The starting design is a 65-residue minibinder against an Asp23/Gls24 family envelope stress response protein from Sulfobacillus harzensis. All structures and outcomes here come from computation, not experiment.

Target: MPTIHIANDVIAEIAALAATEVEGVKGLAGGVASGLNDMLGRRSQSRGVRVDVEDRQVDLAVSLTVKYGVRIPEVAQKVQEHVKAQVERTTGLVVRTVDIHIQGVAFKTDEQADKQGG

Starting design: MSEELLERLKKKAEEELPPPKPGKGILRRIYFYPKNFPEEIVEETAEEIFEFAKKNGVAVEIAAN

In silico complex, binder last:
Amino acid sequence: MPTIHIANDVIAEIAALAATEVEGVKGLAGGVASGLNDMLGRRSQSRGVRVDVEDRQVDLAVSLTVKYGVRIPEVAQKVQEHVKAQVERTTGLVVRTVDIHIQGVAFKTDEQADKQGG
Amino acid sequence: MSEELLERLKKKAEEELPPPKPGKGILRRIYFYPKNFPEEIVEETAEEIFEFAKKNGVAVEIAAN
Repeated sequence: MPTIHIANDVIAEIAALAATEVEGVKGLAGGVASGLNDMLGRRSQSRGVRVDVEDRQVDLAVSLTVKYGVRIPEVAQKVQEHVKAQVERTTGLVVRTVDIHIQGVAFKTDEQADKQGG
Repeated sequence: MSEELLERLKKKAEEELPPPKPGKGILRRIYFYPKNFPEEIVEETAEEIFEFAKKNGVAVEIAAN
């Protein structure tokens, strides 16, 4: 739609949801590093997504933790693709960059070793 | 995370990857935090990231913290 006055928090929420939908992403980790717990007004709870909007262009930085055993470059590529697509489709803005912060790997010795036999 | 592993990874990034600059496409930079990875896999993980970055023109930053 044509009206674009979307707050950065909303863009971050869209991007965060998109990132977590990608296979191999355990979760967003930016909140861990940013001392999040009582940042009133600077909510980093959407978090591990940083948004910078400049002249109708959006630069995104997504901080994430991956599941153990995934191919990290593949996950990063899928995240950037999905995040770009969802943000542009939902907001109408142009995503210029998506930087990926690989914050760590979820440590889990038997991360759902019982996948459905499938 | 040992200091020599960080130094080795930083040298490898400098030797194998272009300096930080806007890459082609929207994935411009990957920040890798080796401190948060088990030592047994960190070099292999870094190598996978470096290969991807070199192939796709993406900068890699090795973040100490």

The binder's first strand pairs with the target strand running from Thr97 to Ile102, through backbone hydrogen bonds from binder Arg29 and Tyr31. Beside it, binder Ile26 and Leu27 touch Gln80 on the target helix. Binder Phe37 rests against target Ile72, Ile102, Gly104 and Val105, while the binder's second helix covers target Ile72, Pro73 and Gln77.

Each variant edits the parent, the best binder so far.

## Variant 1

What is the predicted binding verdict on L6V?

Result: Indifferent, with no real change. Neither leucine nor the smaller valine makes steady target contact from the binder's first helix. A salt bridge appears elsewhere, between binder Glu48 and target Arg71, without evident benefit. The parent stays.

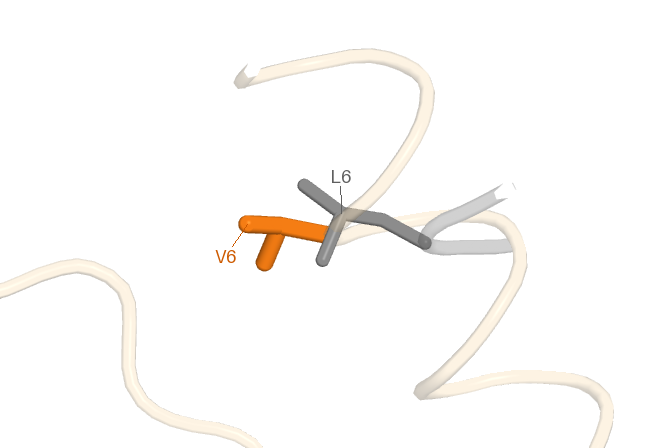
L6V has no target residue near enough to draw; close-ups show old side chains in gray, new ones in orange and target residues in blue. Throughout, dashed lines are the polar contacts of just the one model drawn; only those that persist from model to model count as bonds in the text.

## Variant 2

Is I26F/L27S/Y31I/I49L predicted to bind less well than the parent?

Result: No, it binds better in the model and becomes the parent. Phe26 keeps the loop against target Gln80 and Lys84 and adds packing on Thr97 and Val98. Ser27 gives up leucine's contacts with target Gln80 and Ile100 but forms backbone hydrogen bonds with Arg96 and Val98. Ile31 preserves the strand pairing, and Leu49 touches target Pro73 instead of Ile72. Binder Arg29 also gains a salt bridge to target Asp99. Longer strand pairing may help, but no single edit can take the credit.

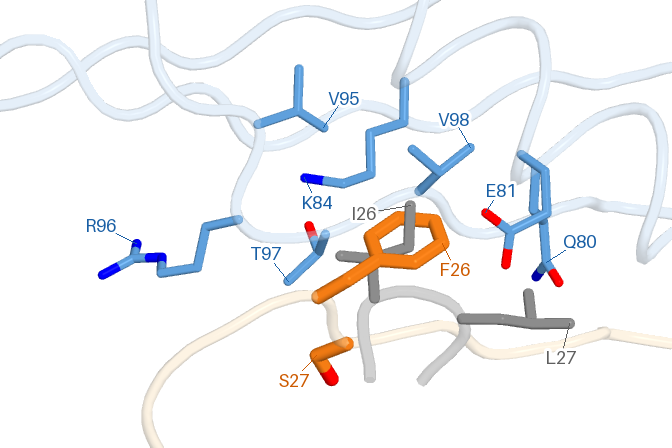
I26F and L27S near target Gln80, Lys84, Arg96, Thr97 and Val98.

## Variant 3

How would L49K change predicted engagement with the target?

Result: It weakens engagement greatly, and no reliable complex is modelled. Leu49, on the binder's second helix, lies against target Pro73. Lysine probably fails by bringing a charge into a nonpolar patch. The parent stays.

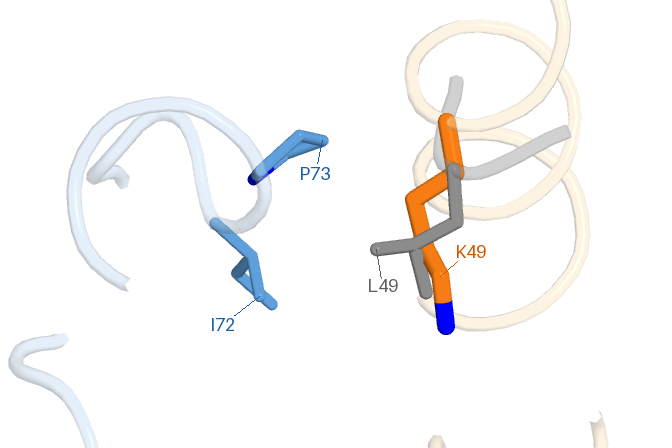
L49K beside target Ile72 and Pro73.

## Variant 4

How would you characterise the computed outcome of R28A/Y33G?

Result: Severely impaired binding, with no dependable placement on the target. In the parent, Arg28 touches target Gln80 and forms a salt bridge with Glu81, while Tyr33 hydrogen-bonds to target His101 and lies across Ile102 and Gln103. The edits strip both side chains, and glycine may also loosen the strand. Their effects cannot be separated, and both are dropped.

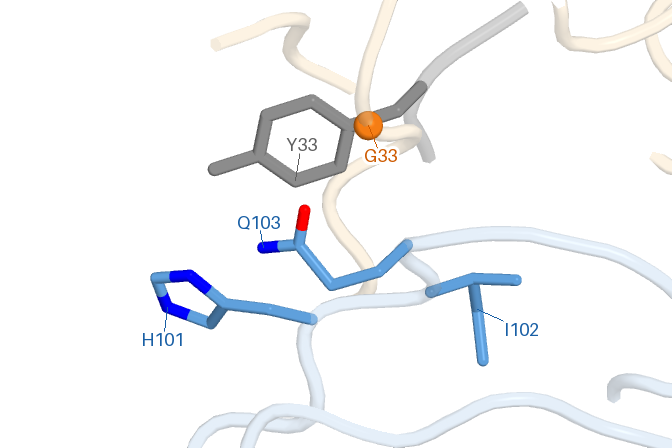
Y33G beside target His101, Ile102 and Gln103.

## Variant 5

Is I31L/Y33N/F37L/L49V enhancing, neutral or detrimental for predicted affinity?

Result: Strongly detrimental, leaving no trustworthy docked model. Tyr33 loses the ring that covers target His101, Phe37 loses the ring nestled among target Ile72, Ile102 and Val105, and Leu49 is shortened beside target Pro73. Together with the swap at strand position 31, this may remove too much packing. The parent stays.

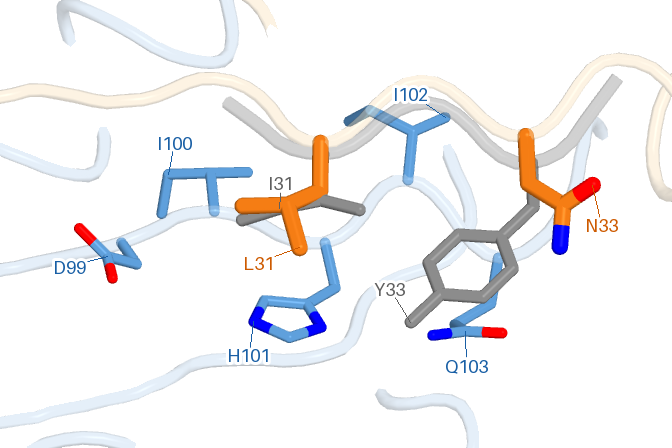
I31L and Y33N along target Asp99 to Gln103.

## Variant 6

What is the predicted verdict on R28K?

Result: Indifferent. Lysine keeps the positive charge and the contact with target Gln80, but loses arginine's salt bridge to Glu81. That bridge therefore seems dispensable. The parent keeps Arg28.

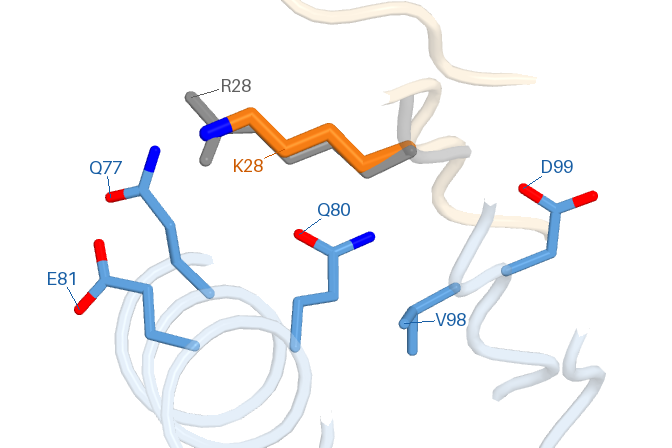
R28K near target Gln80 and Glu81.

## Variant 7

Is F26I expected to bind less well than the parent?

Result: No, about as well. Phe26 spreads over target Gln80, Lys84, Thr97 and Val98, whereas isoleucine only grazes Thr97. The contacts do not explain why this costs so little, but the ring is apparently not essential. Phe26 stays.

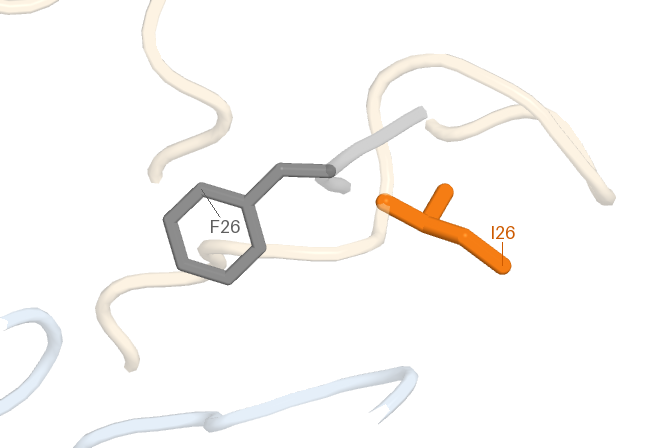
F26I, with the old binder laid onto the new pose and no target residue near enough to draw.

## Variant 8

How would I31L change modelled engagement?

Result: It leaves engagement about the same. Both residues touch target His101 and hydrogen-bond to the backbone of Ile100 and Ile102. Main-chain pairing can tolerate such a swap, so the failure of variant 5 likely involves its other edits. Ile31 stays.

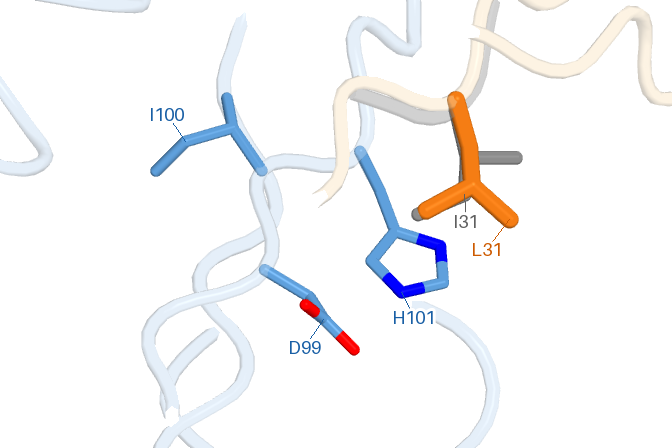
I31L opposite target Asp99, Ile100 and His101.

## Variant 9

What binding outcome is computed for N36G?

Result: Essentially unchanged binding. Asn36, in a binder loop, touches target Gln103 and hydrogen-bonds to its backbone. Glycine instead makes a backbone bond to target Val105, while binder Pro38 loses its contact there. The exchanges may cancel out. Asn36 stays.

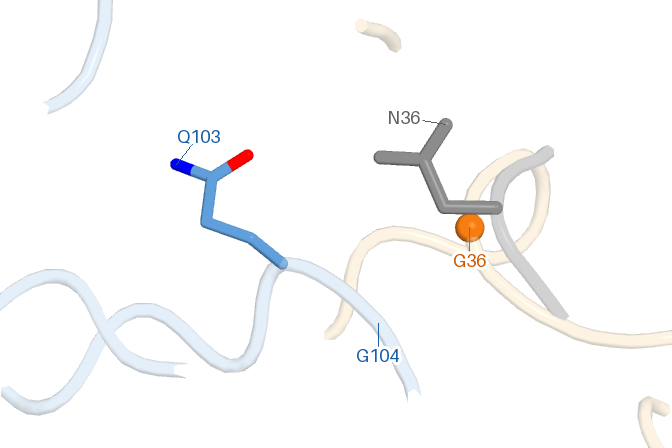
N36G beside target Gln103 and Gly104.

## Variant 10

Is the predicted effect of I30P/I31Q/F37L enhancing, neutral or detrimental?

Result: Strongly detrimental, and the binder finds no convincing position. Ile30 normally touches target Ala76, and Ile31 pairs with the target strand. Proline lacks a backbone NH and fits strands poorly, so it could disrupt that pairing. Yet Gln31 adds polarity, and Leu37 again removes the ring near target Ile72, so the cause is unresolved. The parent stays.

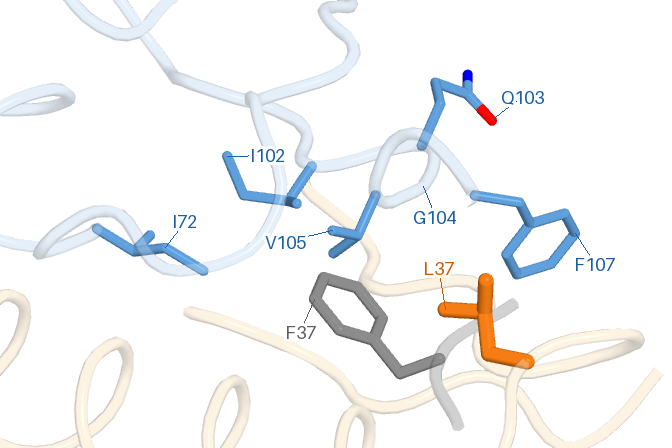
F37L among target Ile72, Ile102, Gly104 and Val105.

## Variant 11

What is the predicted binding verdict on K24D/I30M/E48Q?

Result: Favorable, with stronger binding, and this becomes the parent. Ile30 touches only Ala76 on the target helix, whereas the longer, flexible methionine also reaches Pro73 and Gln77. Gln48 keeps its contact with target Pro73 and adds a hydrogen bond to the backbone of Ile72, which its amide can donate and a charged glutamate cannot. Loop position 24 has no steady contact either way. Elsewhere, binder Leu49 now meets target Ile102. The gain belongs to the set.

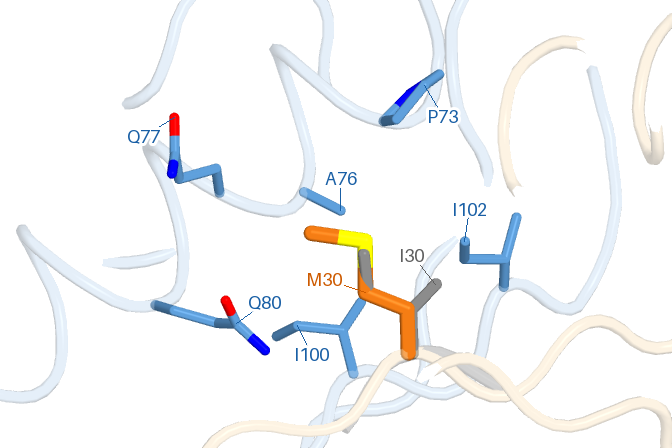
I30M near target Pro73, Ala76 and Gln77.

## Variant 12

Is M30V/I31N predicted to bind less well than the parent?

Result: Yes, less well. Valine retreats to target Ala76 alone. Asn31 keeps the strand pairing and even adds a hydrogen bond to target Ile100, but the binder loses its Arg29 salt bridge, its Gln48 hydrogen bond and the contact of Leu49 with target Ile102. Poorer coverage of the target helix is a plausible cause. Both edits are dropped.

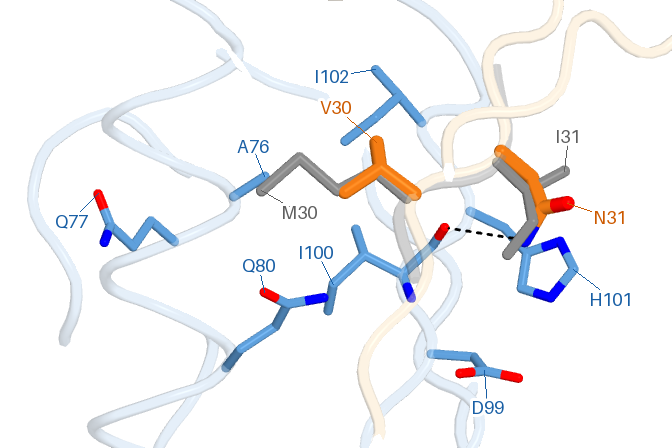
M30V and I31N near target Ala76, Ile100 and His101.

## Variant 13

How would E14R/P20Y change predicted engagement?

Result: It strengthens engagement, and both edits carry forward. Position 14, in the binder's first helix, reverses charge without steady target contact before or after. In the following loop, Tyr20 brushes target Thr97 and Asp99, where proline has no lasting contact. So light a touch hardly explains the gain.

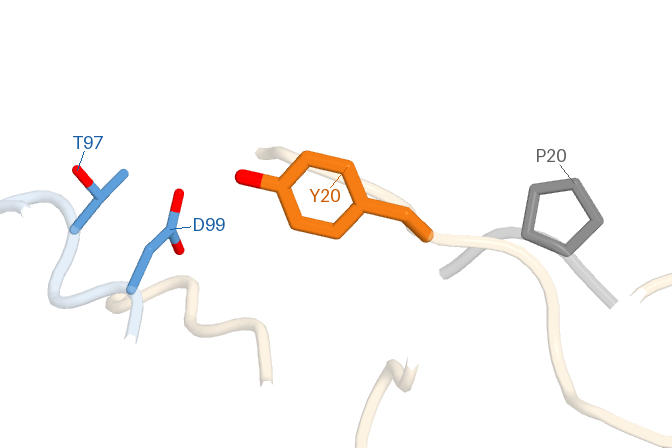
P20Y near target Thr97 and Asp99, with the old binder laid onto the new pose.

## Variant 14

How would you characterise the computed outcome of F26P/M30I/I31F?

Result: Greatly impaired binding. Pro26 loses the loop's hold on target Lys84 and Arg96 to Val98, and neighboring Ser27 loses its backbone bond to target Arg96. Ile30 reaches only target Ala76. Phe31 keeps the pairing and adds contact with target Asp99. Since isoleucine is tolerated at 26, any harm from proline may lie in its backbone constraint. The parent stays.

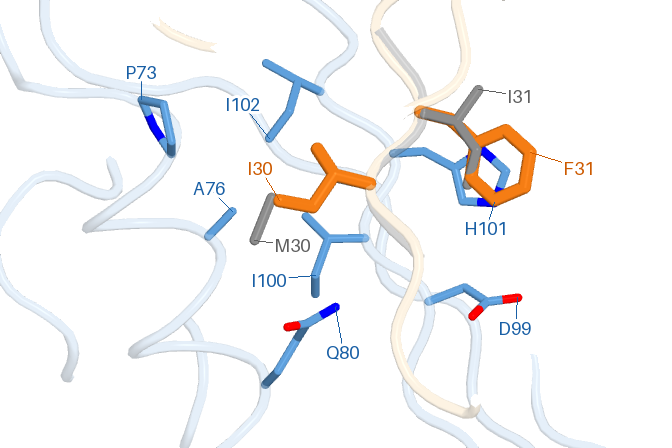
M30I and I31F near target Pro73, Ala76, Asp99 and His101.

## Variant 15

Is M30I enhancing, neutral or detrimental for predicted affinity?

Result: Detrimental. Isoleucine touches target Ala76 and Ile102 but gives up Pro73 and Gln77, and binder Gln48 loses its hydrogen bond to target Ile72. This isolates position 30 and suggests that methionine's unbranched reach suits the target helix. The drop is smaller than in variant 14, implicating the other edits there too. Met30 stays.

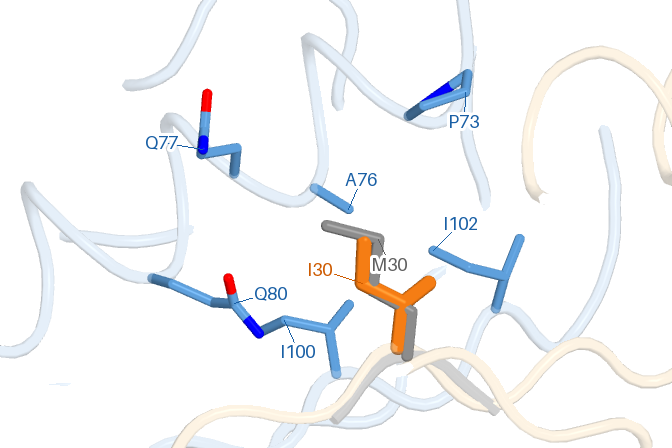
M30I among target Pro73, Ala76, Gln77 and Ile102.

## Variant 16

What is the predicted verdict on R29N/L49W?

Result: Unfavorable, with much weaker binding. Asn29 keeps the strand pairing but trades the salt bridge to target Asp99 for a hydrogen bond. Trp49 touches target Ile72, Pro73 and Ile102, more than leucine does, yet binder Met30 loses target Pro73 and Gln48 loses its hydrogen bond. The bulky ring may displace its neighbors, though the lost charge could also matter. The parent stays.

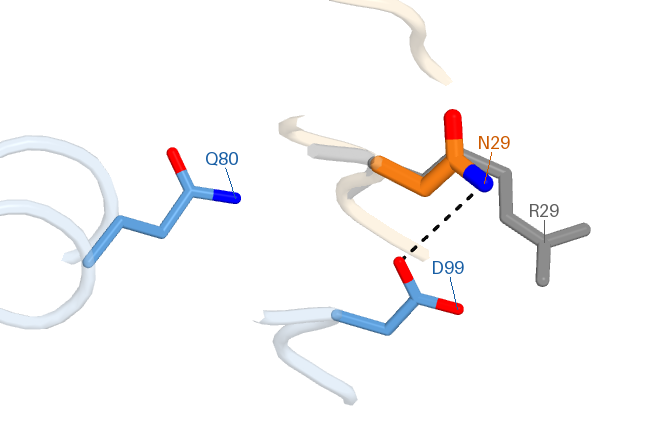
R29N beside target Gln80 and Asp99.

## Variant 17

Is S27F/Y33H/N36S/V58I expected to bind less well than the parent?

Result: Yes, far less well, and no credible complex emerges. Phe27 puts bulk where serine pairs with target Arg96 and Val98. His33 and Ser36 shorten side chains that hydrogen-bond to target His101 and Gln103, respectively. Val58, in a loop, only skims target Gln77. With both ends of the strand altered, no one edit can be blamed. The parent stays.

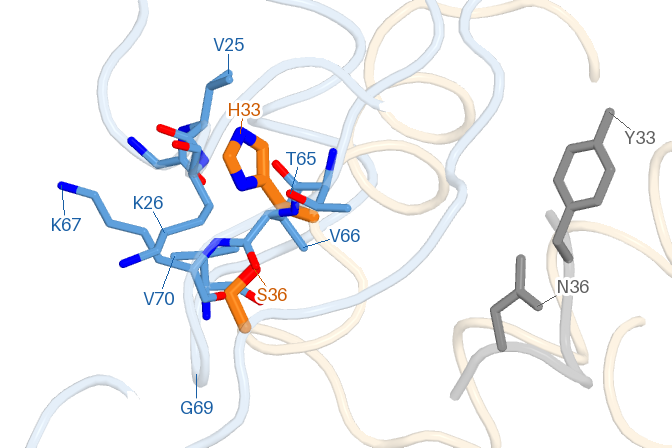
Y33H and N36S, with the variant laid onto the earlier design's pose, near target Gly24 to Lys26 and Thr65 to Lys67.

## Variant 18

How would A59G change modelled engagement?

Result: It strengthens engagement and becomes the parent. Position 59, in the binder's second strand, has no steady target contact as alanine or glycine. Binder Arg29 even loses its salt bridge to target Asp99, so the contacts do not account for the improvement.

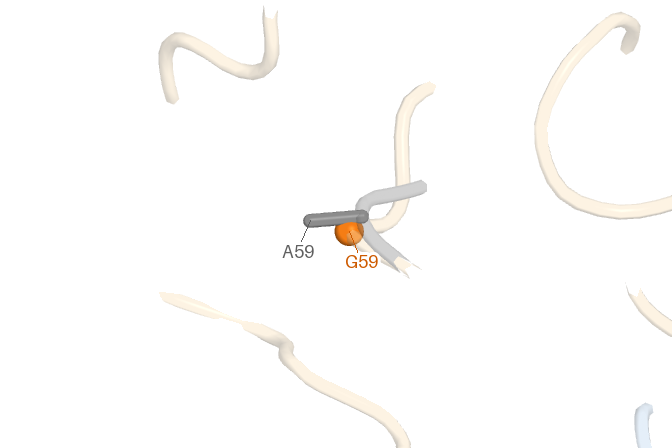
A59G, with no target residue near enough to draw.

## Variant 19

What binding outcome is computed for G57N?

Result: Improved binding, and the edit is kept. Neither residue at this loop position steadily touches the target. An indirect effect on the binder's shape is possible, but the contacts offer no explanation.

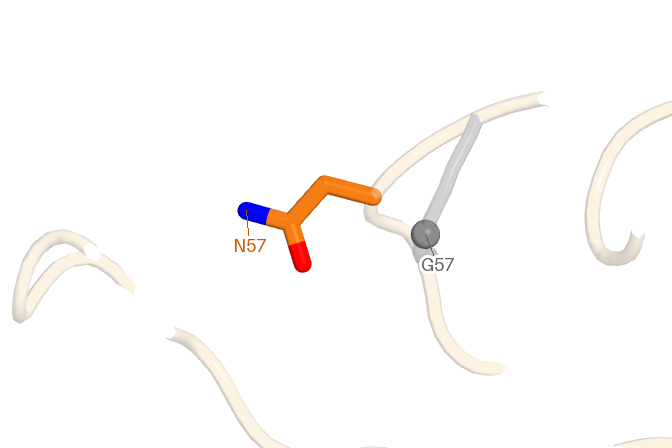
G57N, with no target residue close enough to show.

## The final design

Variant 19 is the best overall, with a confidently modelled interface and far better predicted binding than the start. It carries E14R/P20Y/K24D/I26F/L27S/I30M/Y31I/E48Q/I49L/G57N/A59G.

Final design: MSEELLERLKKKAREELPPYKPGDGFSRRMIFYPKNFPEEIVEETAEQLFEFAKKNNVGVEIAAN

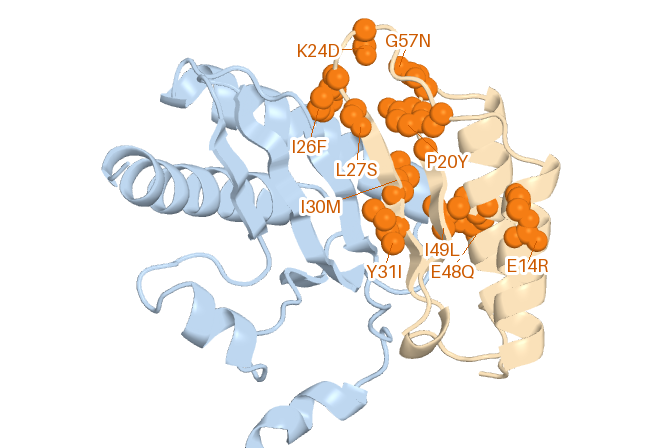
The whole final complex, with the target pale blue, the binder pale orange and side chains that differ from the start as orange spheres.

The predictions favor a binder strand paired with target Arg96 to Ile102 through the backbones of positions 27, 29, 31 and 33. Small Ser27 fits this arrangement, and position 31 accepts isoleucine or leucine. Arg29 ends up bridged to target Asp99 again, though one gain comes without that bridge. Against the target helix, the predictions favor long, flexible Met30 and a medium nonpolar residue at 49, accompanied by Gln48 and Phe52 over target Pro73. Tyr33 on target His101 and Phe37 by target Ile72 and Val105 look worth keeping, although they are only ever replaced alongside other edits.

Positions 26, 28 and 36 tolerate the single swaps tried, and the gains at 57 and 59 remain unexplained. The clearest things to avoid are lysine at 49 and isoleucine in place of Met30. Proline at 26 or 30, tryptophan at 49 and loss of the rings at 33 or 37 also warrant caution, since each appears only in combinations predicted to bind far worse.